How does a small helical protein hold on to a surface where greasy side chains lie right beside charged ones? It has to cover the first kind without leaving the second buried and unpaired. That is the problem posed by our site on ribosomal-protein-alanine N-acetyltransferase from Psychrobacter. Every structure and binding effect here is computed, and none is measured.

Here is the target: MRRLRVKQSTEYDICSVTDASHDTDLVRQIANIEALIQPHDAWSQDSIASLLSQDSNHCWAVIEGSLKANVGDENEIKVVAYCLYSTVFETAEILRIGTHPKYQRQGLATCLLKPLIKHMPNKELERILLEVRADNHAAIALYKKMGFELIHTRIAYYSSPVCDALIMAYQDTNND

And here is the starting minibinder, 69 residues long: DLREMYEEAASLAENGRYEEFLKLAVEFYRLMKSSSGDSEEDSELYKEMKELYFDGRLKYFSFRRRDAQ

Predicted complex (target, then binder):
Amino acid sequence: MRRLRVKQSTEYDICSVTDASHDTDLVRQIANIEALIQPHDAWSQDSIASLLSQDSNHCWAVIEGSLKANVGDENEIKVVAYCLYSTVFETAEILRIGTHPKYQRQGLATCLLKPLIKHMPNKELERILLEVRADNHAAIALYKKMGFELIHTRIAYYSSPVCDALIMAYQDTNND
Amino acid sequence: DLREMYEEAASLAENGRYEEFLKLAVEFYRLMKSSSGDSEEDSELYKEMKELYFDGRLKYFSFRRRDAQ
Repeated sequence: MRRLRVKQSTEYDICSVTDASHDTDLVRQIANIEALIQPHDAWSQDSIASLLSQDSNHCWAVIEGSLKANVGDENEIKVVAYCLYSTVFETAEILRIGTHPKYQRQGLATCLLKPLIKHMPNKELERILLEVRADNHAAIALYKKMGFELIHTRIAYYSSPVCDALIMAYQDTNND
Repeated sequence: DLREMYEEAASLAENGRYEEFLKLAVEFYRLMKSSSGDSEEDSELYKEMKELYFDGRLKYFSFRRRDAQ
């Protein structure tokens, strides 16, 4: 478990969500956030659990509150952001990355992606792929600042409203 | 058997059957990782499948996990 201070006086932790049968509350909270930010395409708790049953799929969550303050703590642990990704052929493909609406614009997505980038050599990853709406200018600017580059565009891929999908990649060209 | 899987995956990709191709390529990947084989032939076949997978992945818009964003 990795402790993280993201904004000012707020304390967040990052934890791995590895087994849906043991981490049922975390998976449920992720599904609730999905319903808030992806109302037409939300992943259900069962879908997330099924995805996590495969060894190639990984999930990290940003948690407000302390995992170590154990007594009654399930009610005090709140998922505020998450990232689901798959690793295959030395590539991490971001399947979902989301932040609870009340906690957006606090750099939480960066806190999820930076450790993945930092540990690419240890995980034998050569690249990270993500997909983003072309009209999500803030996210695109953030990804470019992190070192992601546009490699492909899917014309009119998204709907509601119609929008291109940008495929962006971080490549570890400085493999040492 | 791994060579057979590679040849089938390559045929699927060549014929534009990307969803089936990607599925088979992931199976190939999982099998290679579970067997821990170190033969030169297996290593070369892995490299070829990896290149084929990445190319097909970009062509199939689906990075498709529905897609989520």

At the start, the binder's second helix brings Y29 and K33, and its third brings Y46, M49, K50 and Y53, around the target's V88, F89 and E90, where a strand runs into a loop. Further along, binder F54, R57 and L58 lie across the target's strands. Each variant is made from the best design so far, the working design, and compared with it.

We begin with Y to R at position 29, R to Y at 30 and K to L at 59. Predicted binding is far weaker. Y29 covered the target's V88 and F89, whereas arginine reaches only F89. The binder shifts, and its K33 loses a salt bridge to target E90. Positions 30 and 59 make little or no contact, so the lost tyrosine is the likeliest cause.

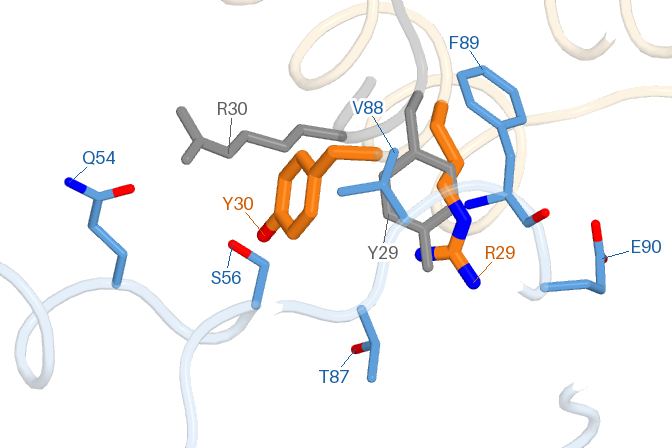
Y to R at 29 and R to Y at 30 near target V88, F89 and E90, with old side chains gray, new ones orange and target residues blue. Here and below, any dashes link polar atoms that lie close in one sampled model; a bond that most other predictions lack is treated as absent in the text.

Next come K to H at position 50, F to W at 54 and K to E at 59. The calculation strongly disfavors this variant and cannot place it reliably. K50 had paired with target E90 and E126, and F54 had rested on target R127 and L129. Lost charge or added bulk could be responsible, but we have no new contacts to judge by.

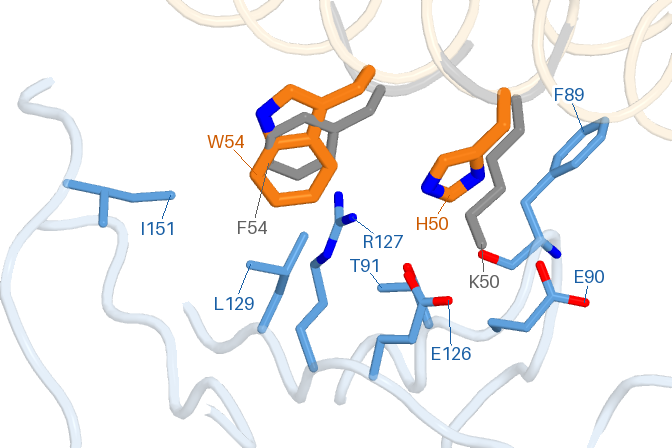
F to W at 54 and K to H at 50, laid onto the earlier pose, near target E90, E126, R127 and L129.

Now take K to E at position 50, R to A at 65 and A to P at 68. This is computed to be unfavorable. The glutamate finds the target's R127, but it also puts negative charge beside E90 and E126, the lysine's former partners. That repulsion plausibly outweighs new contacts such as binder A65 against target Y157.

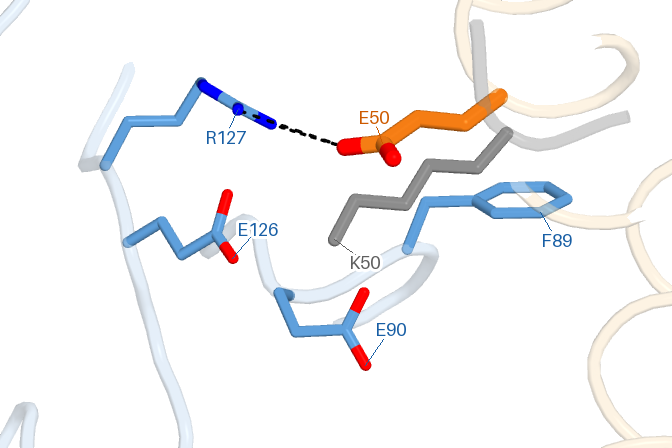
K to E at 50, with target F89, E90, E126 and R127.

What about F to L at position 61 alone? Predicted binding is about the same, and we keep the working design. This loop phenylalanine leaned on target R154, while leucine only grazes target E131 and Y157, which suggests the ring contributes little.

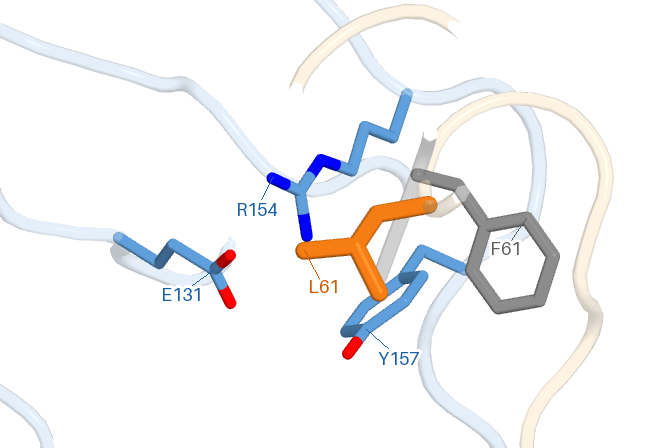
F to L at 61, with target E131, R154 and Y157.

With L to Y at position 58 and R to K at 65, the calculation sees no real difference. Position 58 trades target I151 for I167, and in the shifted pose K65 pairs with target D41 and lies against Y157. The new contacts bring no net gain, and neither mutation is kept.

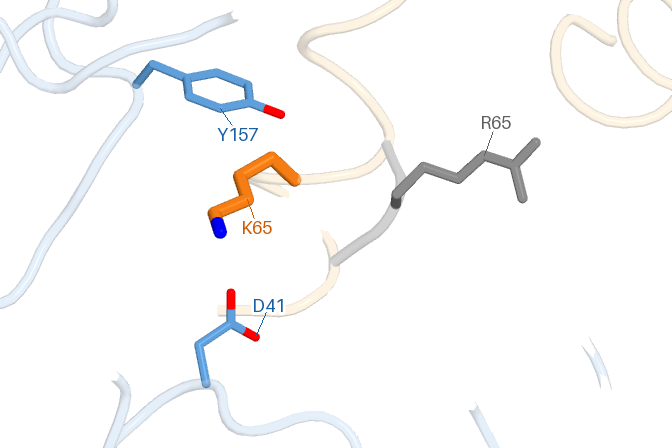
R to K at 65 near target D41 and Y157, with the old binder laid onto the new pose.

The next variant has K to M at position 33, K to I at 59 and F to L at 63. By the model, it is less likely to bind. Neutral methionine cannot replace the salt bridge from K33 to target E90. The other positions hardly engage the target, so that loss is the natural suspect.

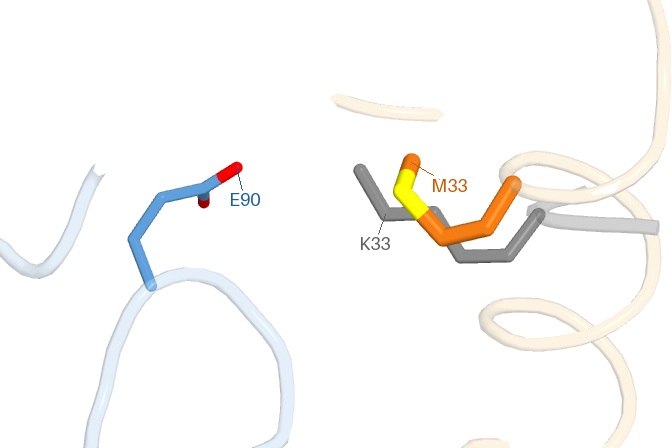
K to M at 33, with target E90.

Consider Y to K at position 46 with Q to W at 69. Predicted binding weakens. Y46 lay against target F89 and hydrogen-bonded to E90. Lysine pairs with E90 but gives up the packing, and binder K33 loses its own bridge there. At the tail, tryptophan drops the glutamine's contact with target Y158, so either mutation could be costly.

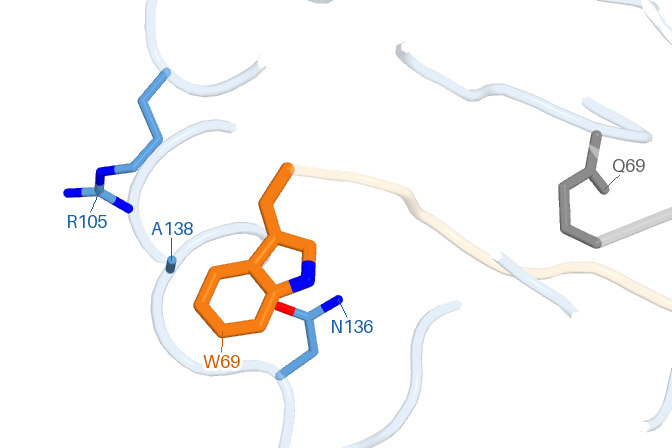
Q to W at 69 with target R105, N136 and A138, the old binder laid onto the new pose.

Then we have L to V at position 58 and A to M at 68. The calculation favors this pair, and it becomes the working design. Where leucine touched target I151, valine meets H152 and makes a backbone hydrogen bond to R154. Binder E51 also gains a salt bridge to target R127, while M68 has no steady partner. Perhaps the shorter side chain lets the helix settle differently, though neither mutation is tested alone.

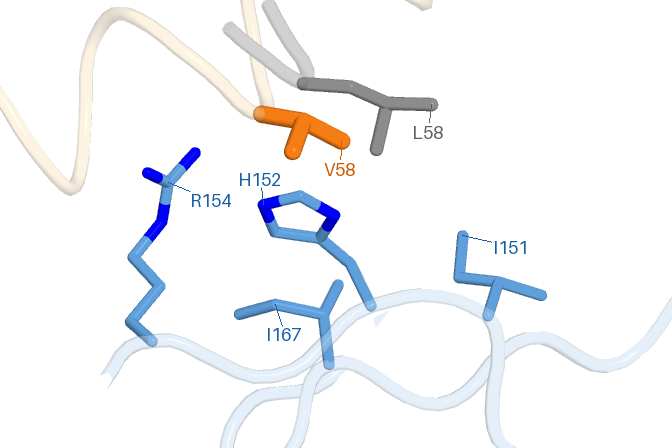
L to V at 58, with target I151, H152, R154 and I167.

On that background come K to A at position 50, R to K at 57 and S to N at 62. The result is computed to be unfavorable. K57 preserves the bridge to target E93, though not the arginine's packing, and N62 gains a hydrogen bond to target H152. Alanine at 50, however, forfeits the bridges to target E90 and E126, which may matter more.

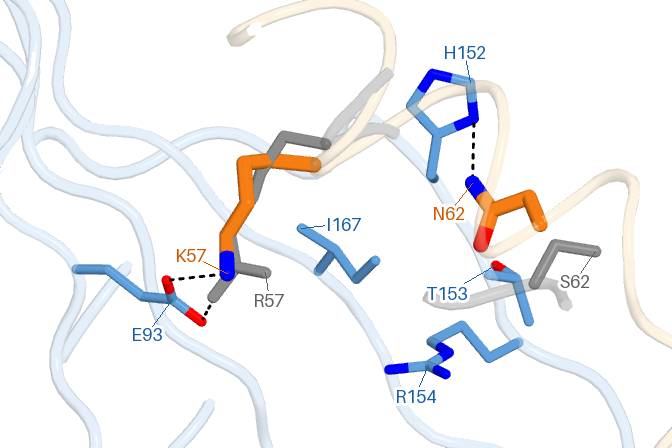
S to N at 62 and R to K at 57 near target E93 and H152, with the old binder laid onto the new pose.

Changing E to K at position 51 and K to I at 59 leaves predicted binding essentially level, so the working design stands. Neither new side chain holds a contact. The bridge from E51 to target R127 disappears, which suggests it is dispensable.

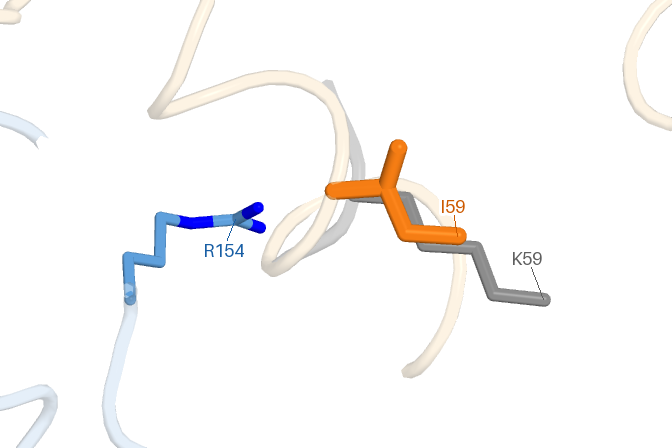
K to I at 59, with target R154.

Now try A to Y at position 25, R to N at 57 and Q to M at 69. The model finds binding far less likely and offers no trustworthy pose. Binder A25 sat at the edge of target F89, where tyrosine might crowd, and asparagine cannot reproduce the salt bridge from R57 to target E93. Both explanations remain conjecture.

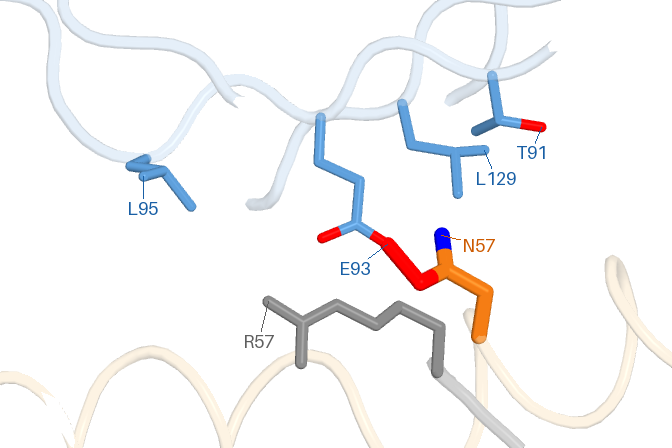
R to N at 57, with target T91, E93, L95 and L129.

Next is a single mutation, Y to W at position 53. Predicted binding is stronger, and we carry it forward. Tryptophan keeps the tyrosine's contacts with target V88 and F89 and extends to T91 and E93. Here the credit belongs to one residue, probably because its larger ring covers more of the strand surface.

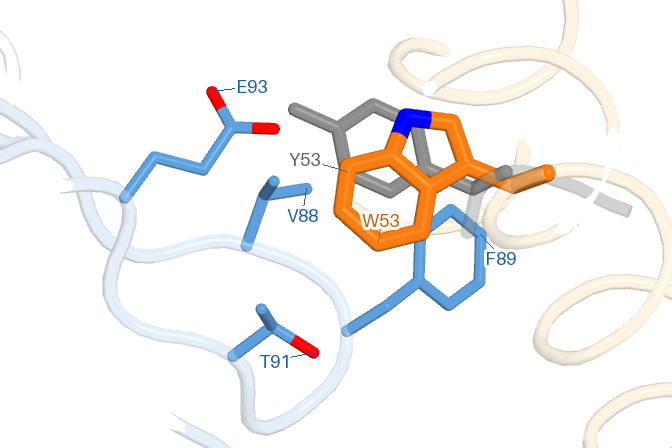
Y to W at 53, with target V88, F89, T91 and E93.

R to K at position 65, on its own, is computed to be about neutral and is not kept. The arginine had no lasting contact, and lysine forms a salt bridge with target E131, while binder R57 loses its packing against target E93. The new ion pair may only repay that loss and the cost of shedding water.

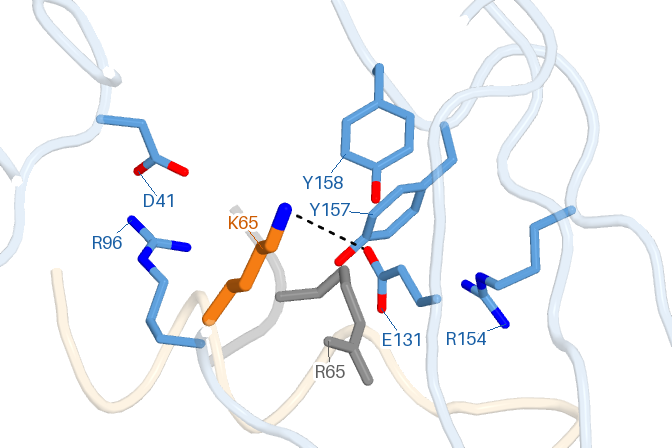
R to K at 65, with target D41, R96, E131 and Y157.

Suppose we combine R to I at position 57, F to G at 61 and R to K at 65. This is favored by the calculation, and all three enter the working design. Isoleucine gives up the bridge to target E93 for nonpolar contact with L129, keeping a backbone hydrogen bond to R154. Glycine, like the phenylalanine before it, only skims the target.

The pose shifts, and K65 now nestles against target W43 and L95, bonding to the L95 backbone and pairing with E131. Binder W53 leaves target E93, which takes a hydrogen bond from binder S62, while binder R64 and M68 reach the target's N57 and S47. Since the lysine alone was neutral, the gain seems to need one or both of its companions, perhaps to let the fourth helix move into place.

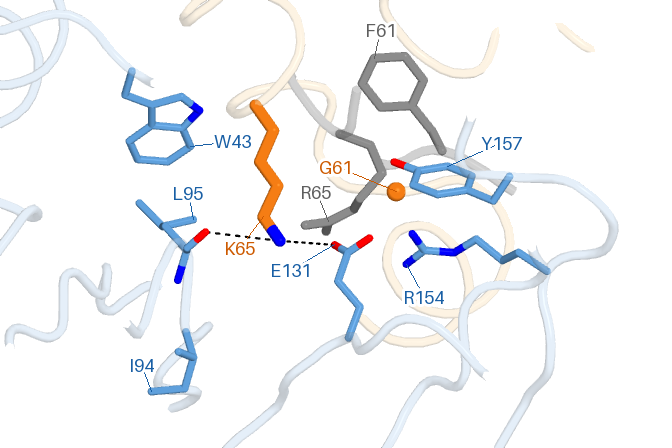
R to K at 65 and F to G at 61 near target W43, L95, E131 and R154, with the old binder laid onto the new pose.

Another variant carries Y to L at position 46, V to T at 58 and K to R at 59. Predicted binding is weaker. Leucine still touches target F89 but loses the hydrogen bond to E90, and the more polar threonine loses the valine's contact with target L129. Position 59 stays peripheral, so either of the first two could explain the decline.

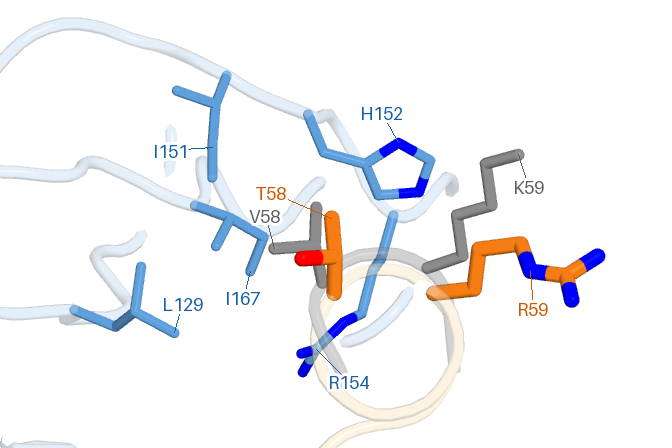
V to T at 58 and K to R at 59, with target L129, I151, H152 and R154.

Now take K to A at position 50 by itself. The calculation disfavors it. Alanine keeps contact with target F89, but the bridges to E90 and E126 vanish, along with some contacts further along the binder. This isolates the lysine's value and fits the earlier variants that removed its positive charge.

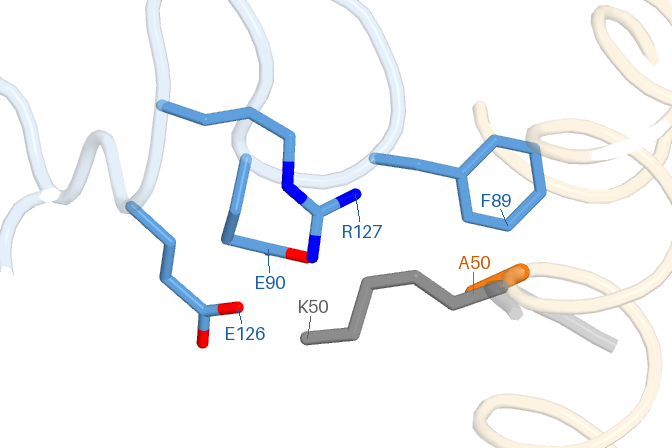
K to A at 50, with target F89, E90, E126 and R127.

The best design overall therefore carries W53, I57, V58, G61, K65 and M68. Its interface is modelled with confidence, and its predicted binding is far stronger than at the start.

Its sequence is: DLREMYEEAASLAENGRYEEFLKLAVEFYRLMKSSSGDSEEDSELYKEMKELWFDGIVKYGSFRKRDMQ

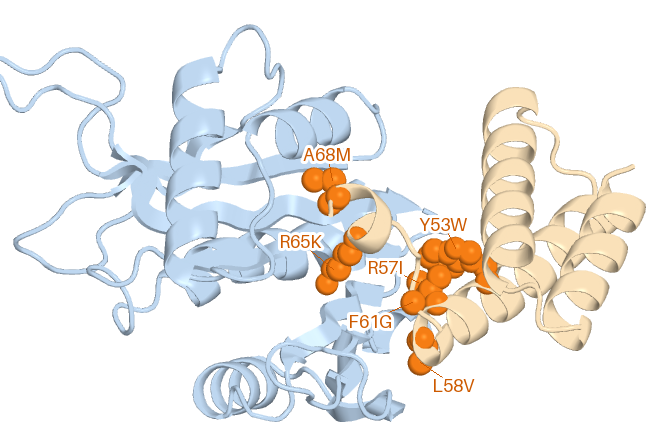
The whole final complex, with the target pale blue, the binder pale orange and side chains that differ from the start as orange spheres.

So what does this target want? The predictions favor aromatic side chains around its V88 and F89: tyrosines at binder positions 29 and 46, and tryptophan at 53. They favor lysine at 50 facing target E90 and E126, and probably at 33 as well. Over target L129 and I151 they favor nonpolar residues, binder F54, I57 and V58, although these were only varied in combination. Lysine at 65 suits the region around target W43, L95 and E131 when it comes with I57 and G61. What they advise against is removing or reversing the positive charge beside the acidic loop, stripping rings from around target F89, and assuming that every added salt bridge will strengthen predicted binding.